Student: The target is a copper(I)-binding protein from Actinomycetes, possibly a single domain of it: MSLGMMYTAVFTGVAVTAQQDLFELTAPSTRAVVIHQVVLSQSTEVGDAQEESLSVLLRRGSSATTSGSGGGTATPARLQSGFAAAGSTVEINNTTKMSGGTITTVHSENWNVRAPLVILPPPELRIVLSPGERFTVELAATPADSFTVSGTLYFEEIGG

The starting design is an 88-residue minibinder: DSYESAEEYRSEFRRLFRRYGLDEEEREAASLFDAIAALGRREDGDAANYYLRVFYYTFRYLAENASPDAAREFLRGVAKQARYYLRQ

The two are predicted to dock like this:
């Protein structure tokens, strides 16, 4: 159960060849953002014999951080049509990562790419962004070979 | 930092409202506290306390690092969300 407005940001079938910020969310200036769930999966051909375990980091950036670049944008989808449009800006697959300011790694996990990565913490362990802060889902390892990734970021906006 | 009770959080909110000249918003915060009480009864008290903490620290962050107007806009949005929750 949530008190705020719920959204997703998605990307589907993107070729990933290097370390990058798979997601970068910037919280709006008057809302807090609660990160509910991160899902990553890949659809690269199963015949690839290479088994990969890739480092994934969840990081929080202060409002003074510099947004990454080199990727695209994902317009957040409302989980209920009556919600206001999301105030958050979501960028996908930035090859230049978020930098500067104060950056805190708040979750570290190795993703065995043969199975989806699902990060779904209980409420007390959710990452919360103050207005203007940034959140990234970072692929912190270079994949041995290009692979095709899809991702979903579930988040809640609280406030005006 | 943690507060031991909902009453401590209400007192801290009143202190912040007075400190930043947001007396009118104190009335709007009533729906927030009603929604938090309802959330604690309907769901569980830990979830209620979590949201109260998010509201308090976000409000204080805006008042200290942005402006009283930004904090006011945040609070009005939360109050609207709280009223929506209470009607479900």
């Amino acid at each position: 159960m949530s008190l705020g407005m719920m959204y997703t940001a998605v990307f589907t079938g993107v070729a990933v060849t290097a370390q990058q910020d798979l997601f970068e969310l910037t919280a709006p200036s008057t809302r807090a953002v609660v990160i509910h769930q991160v899902v990553l999966s890949q659809s690269t051909e199963v015949g690839d014999a290479q088994e990969e375990s890739l480092s994934v980091l969840l990081r929080r950036g202060s409002s003074a951080t510099t947004s990454g670049s080199g990727g695209g944008t994902a317009t957040p989808a409302r989980l209920q049509s009556g919600f206001a449009a999301a105030g958050s800006t979501v960028e996908i697959n930035n090859t230049t990562k978020m930098s500067g300011g104060t950056i805190t790694t708040v979750h570290s996990e190795n993703w065995n790419v043969r199975a989806p990565l699902v990060i779904l913490p209980p409420p007390e362990l959710r990452i919360v962004l103050s207005p203007g802060e940034r959140f990234t889902v970072e692929l912190a390892a270079t994949p041995a070979d290009s692979f095709t990734v899809s991702g979903t970021l579930y988040f809640e906006e609280i406030g005006g | 930092d943690s507060y031991e009770s909902a009453e401590e959080y209400r007192s801290e909110f009143r202190r912040l409202f007075r400190r930043y000249g947001l007396d009118e918003e104190e009335r709007e915060a009533a729906s927030l506290f009603d929604a938090i009480a309802a959330l604690g009864r309907r769901e569980d008290g830990d979830a209620a306390n979590y949201y109260l903490r998010v509201f308090y620290y976000t409000f204080r962050y805006l008042a200290e690092n942005a402006s009283p107007d930004a904090a006011r806009e945040f609070l009005r949005g939360v109050a609207k969300q709280a009223r929506y929750y209470l009607r479900q």

What does the site look like?

Tutor: Every structure and outcome here is a computational prediction, and none comes from an assay. The site spans the target's N-terminal M1 and L3, strand residues such as A32, V34, V128 and I158, and loops around T30 and P131. Binder helices 3 and 4 cover most of it, while helix 2 reaches the N-terminus. Binder Y51 hydrogen-bonds to target E156 and the L3 backbone, and binder Q81 to the backbone of target E157 and G159.

Student: How does the binder with L62->F and F74->K fare against the starting design?

Tutor: It is predicted to fare far worse. Originally, L62 rests on target P131, and F74 on target I158 and G159. The mutant cannot be placed reliably. Crowding at the proline or a charge against the isoleucine could be responsible. The starting design remains the current lead.

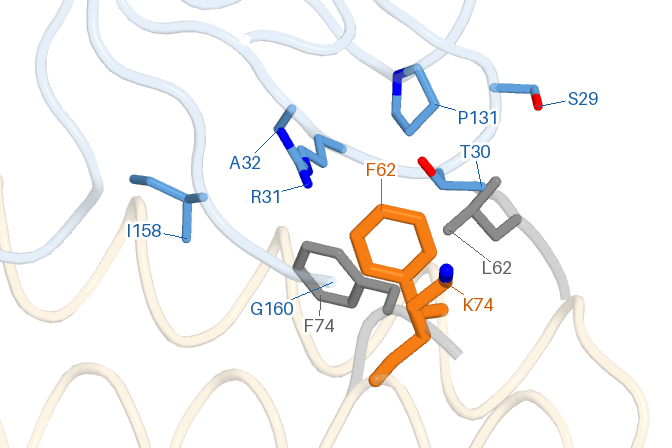
L62->F and F74->K near target T30, A32, P131 and I158, with old side chains gray, new ones orange and target residues blue. Each close-up shows one of several predicted models, with close polar atoms joined by dashes; the text goes by what most predictions agree on, which may be fewer bonds.

Student: How would you characterise the impact of A70->E on the bound state?

Tutor: Its computed stability is about the same. The alanine on helix 4 only grazes target T30, whereas glutamate lies against both S29 and T30. Binder E73 also gains a backbone hydrogen bond to target G160. The added contact brings no clear benefit, so alanine stays.

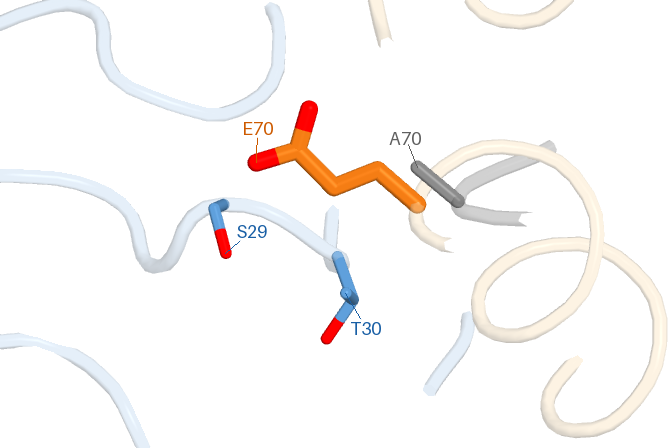
A70->E beside target S29 and T30.

Student: Does the binder bind better with I36->V?

Tutor: Yes, it is predicted to, and this becomes the current lead. Valine is a carbon smaller, but both side chains just skim target L3 from helix 2, so the contacts don't explain the gain.

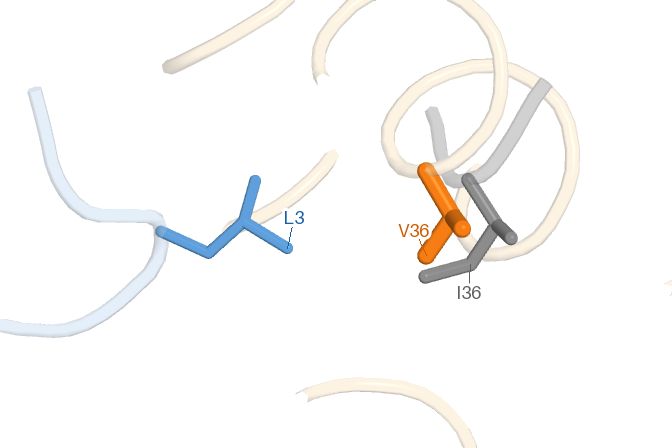
I36->V beside target L3.

Student: Is G77->P with Q88->V an upgrade over the current lead?

Tutor: No, it's a large predicted downgrade. G77 lightly touches target G159 and G160, and the terminal Q88 brushes target M1. With both mutations, no dependable complex emerges. Proline may distort helix 4, since it cannot donate a backbone hydrogen bond, though its effect isn't separated from the valine's.

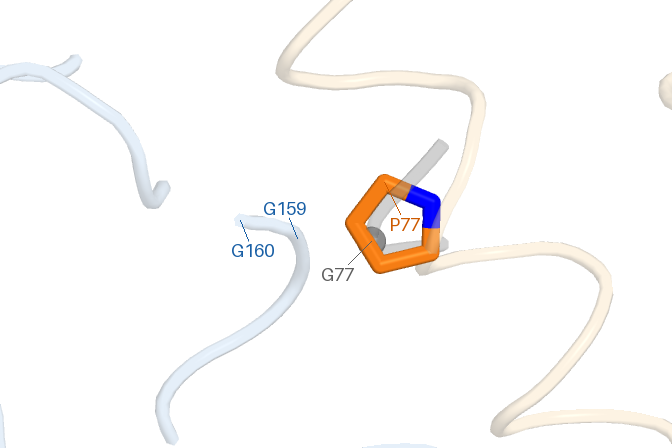
G77->P next to target G159 and G160.

Student: How does V36->Y compare with the current lead?

Tutor: It fares worse in the predictions. Tyrosine makes fuller contact with target L3 than valine does, and binder L39 picks up target M1, but binder Y84 loses its hydrogen bond to target Q80. Since valine beats both isoleucine and tyrosine, this position may prefer less bulk.

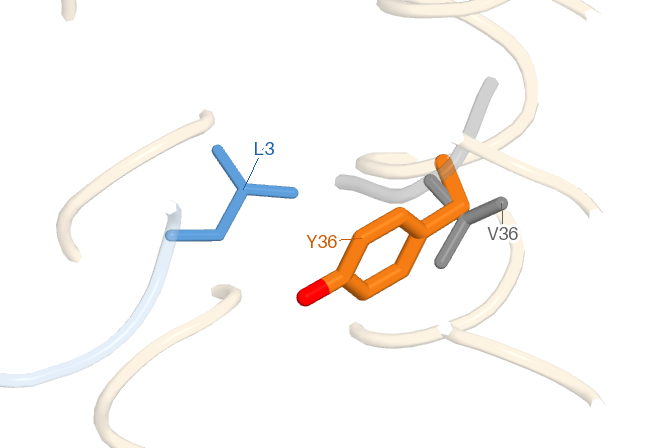
V36->Y beside target L3.

Student: What do E43->L and Y85->L do to the bound state?

Tutor: They are expected to destabilise it. Leucine at 43 keeps the glutamate's contact with target M1. On helix 4, however, Y85 spans target M1 and L3, while leucine reaches only L3. The broad ring may cover these hydrophobic residues better, although either mutation could contribute.

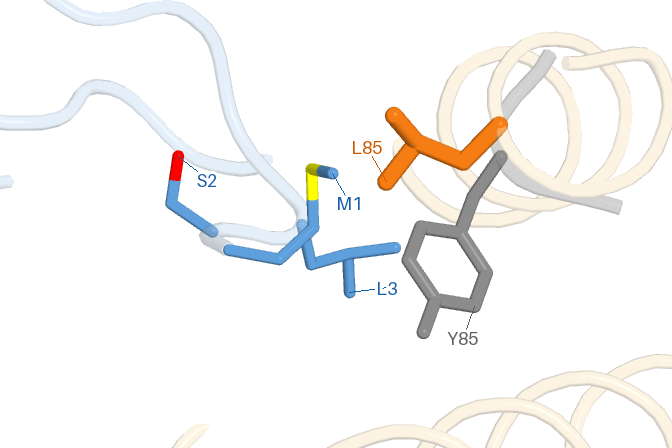
Y85->L near target M1, S2 and L3.

Student: Is binding better with T58->V and L62->Y?

Tutor: No, predicted binding is far worse. In the current lead, helix 3 sets T58 against target A32 and P131, and L62 against that same proline. The mutant has no trustworthy bound arrangement. Losing threonine's hydroxyl might matter, as might fitting a bulky ring beside the proline.

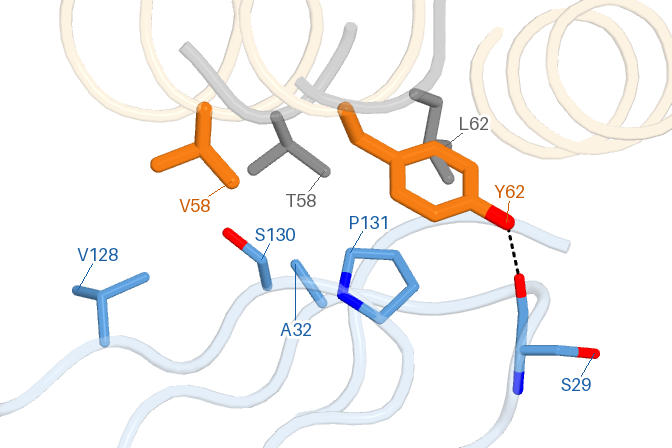
T58->V and L62->Y near target A32, S130 and P131.

Student: Is L62->I with E73->N an upgrade?

Tutor: No, it's a computed downgrade. Isoleucine still meets target P131, but at 73 the shorter asparagine gives up target T30 and scarcely reaches G160. That lost packing could be the cost, and both new residues also favor helices less than those they replace.

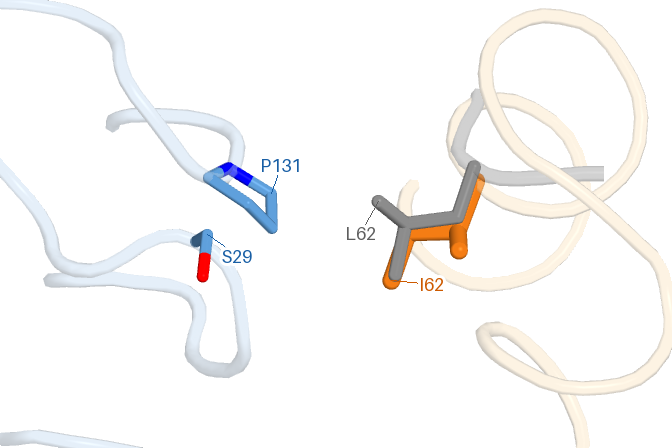
L62->I near target S29 and P131.

Student: How does the E43->V design fare?

Tutor: About equally, by prediction, so glutamate stays. Its longer side chain lies along target M1, which valine hardly reaches. That suggests this particular contact contributes little.

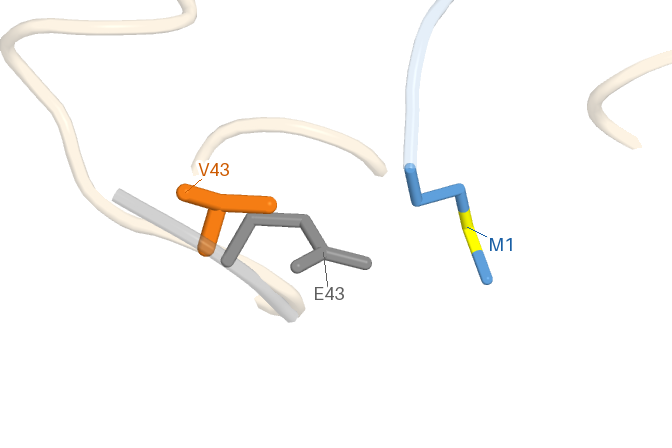
E43->V beside target M1.

Student: How does Y50->F affect the bound state?

Tutor: The modelled bound state is stabilised, making this the current lead. The tyrosine on helix 3 sits against target V34, P123 and V128. Phenylalanine keeps those partners and adds target R126. Removing the hydroxyl probably lets the ring settle more comfortably into this largely nonpolar patch.

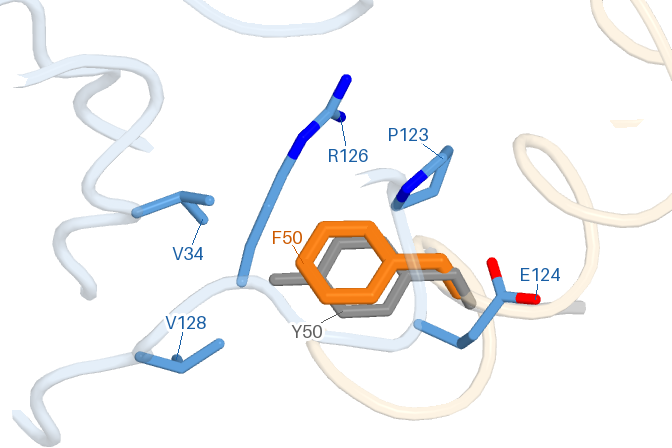
Y50->F among target V34, P123, R126 and V128.

Student: Does A70->H make it bind better?

Tutor: No, it is predicted to bind worse. Histidine meets target S29 and T30, where alanine only grazes T30. Elsewhere, though, binder F50 loses target R126, and binder Y51 shifts its hydrogen bond from the backbone of target L3 to that of M1. Accommodating the ring may displace the binder.

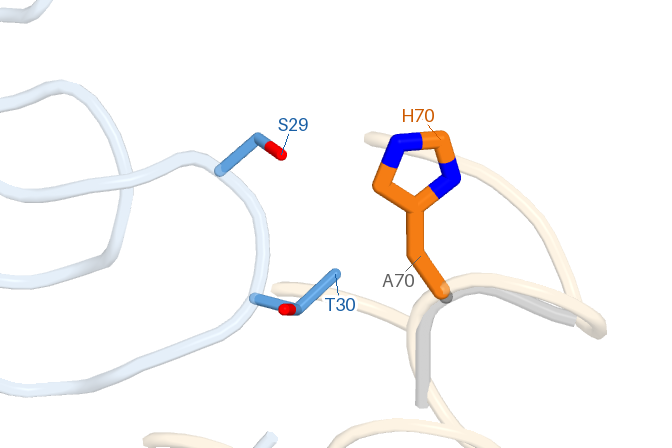
A70->H beside target S29 and T30.

Student: Is D46->R with A70->K an upgrade?

Tutor: Yes, it's a predicted upgrade, and both join the current lead. On helix 3, D46 puts a negative charge near target E124, and arginine turns that repulsion into a salt bridge. Lysine at 70 reaches further than alanine, resting on target T30 and hydrogen-bonding to S29. The charge reversal is an attractive explanation, but neither mutation is assessed alone.

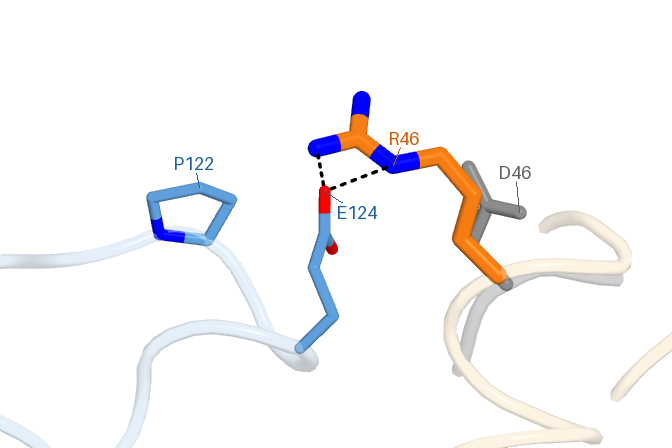
D46->R near target P122 and E124.

Student: How does the design with V54->F and Y61->L fare?

Tutor: Far worse, according to the predictions. Phenylalanine contacts target V128 just as valine does, but leucine at 61 loses the tyrosine's hold on target S130 and P131. Binder Y51 also loses target S2, I158 and its hydrogen bond to L3. Extra bulk at 54 may lift helix 3, while the smaller residue at 61 leaves the loop uncovered.

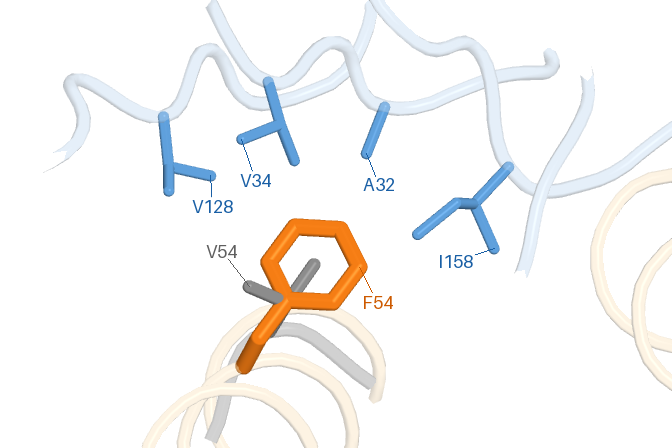
V54->F among target A32, V34, V128 and I158.

Student: What is the impact of T58->I and G77->S on the bound state?

Tutor: It is strongly destabilised in the model. Serine improves on glycine's light touch, meeting target G159 and hydrogen-bonding to the G160 backbone. But position 58 trades target A32 and P131 for S130, binder Y61 loses P131, and binder K70 leaves target S29 and T30. Isoleucine may be too large for threonine's space, or serine may push helix 4 outward.

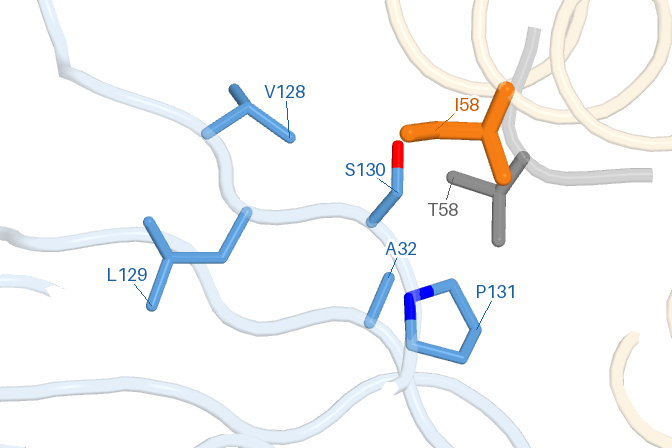
T58->I near target A32, V128, S130 and P131.

Student: Does it bind better with E43->M and F50->I?

Tutor: No, it is expected to bind far worse. Methionine keeps target M1 and adds S2. Isoleucine at 50 touches target P123 and E124 but loses V34, R126 and V128, and binder Y51 loses its hydrogen bond to target L3. A plausible reading is that a short, branched side chain cannot span the patch a ring covers.

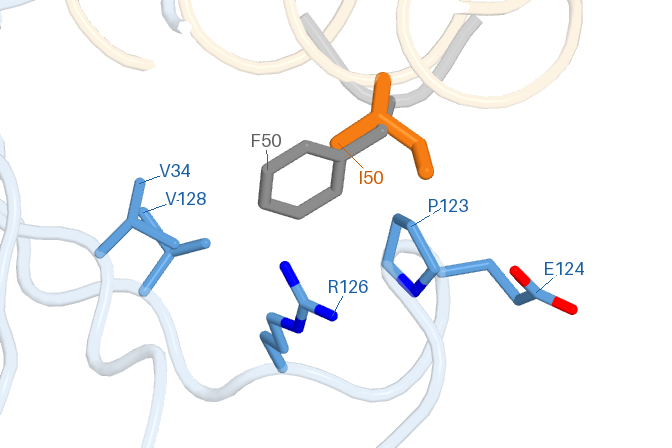
F50->I among target V34, P123, E124, R126 and V128.

Student: Is E73->V with V78->A an upgrade?

Tutor: Yes, it's a computed upgrade, and both are kept. Valine at 73 retains the glutamate's contacts with target T30 and G160, and position 78 still only skims target I158 and G159. Binder F74 gains target T30, while binder K70 loses its hydrogen bond to target S29. Removing a charge or adding helix-friendly alanine may help helix 4 settle, but their effects can't be separated.

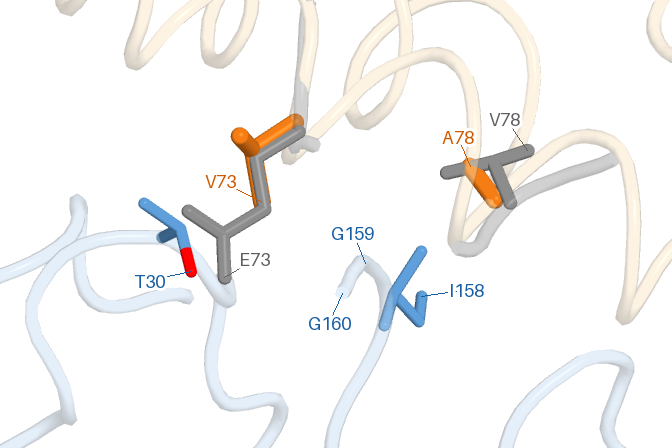
E73->V and V78->A near target T30, I158, G159 and G160.

Student: Which design is best overall?

Tutor: The one carrying I36->V, D46->R, Y50->F, A70->K, E73->V and V78->A, which is predicted to bind far better than the start: DSYESAEEYRSEFRRLFRRYGLDEEEREAASLFDAVAALGRREDGRAANFYLRVFYYTFRYLAENASPDKARVFLRGAAKQARYYLRQ

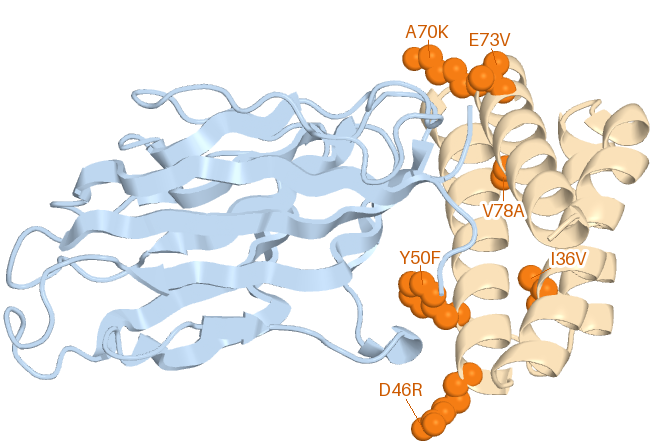
The final complex, with the target pale blue, the binder pale orange and side chains that differ from the start as orange spheres.

Student: What does this target want from a binder?

Tutor: The predictions favor a largely hydrophobic face with several aromatic rings. Binder F50 covers target V34, P123 and V128, where phenylalanine beats tyrosine. Binder Y51, F55 and F74 surround target I158, binder T58, Y61 and L62 enclose target P131, and binder Y85 covers target M1 and L3. Binder Y51 and Q81 supply hydrogen bonds, though no mutation tests them.

Around that face, they favor a compact valine at 36 and, as pairs, R46 opposite target E124 with K70, and V73 with A78. They disfavor tyrosine at 36 and histidine at 70. On the less direct evidence of paired mutations, they also argue against extra bulk at 54, 58 or 62, losing the rings at 50, 61, 74 or 85, and proline within helix 4.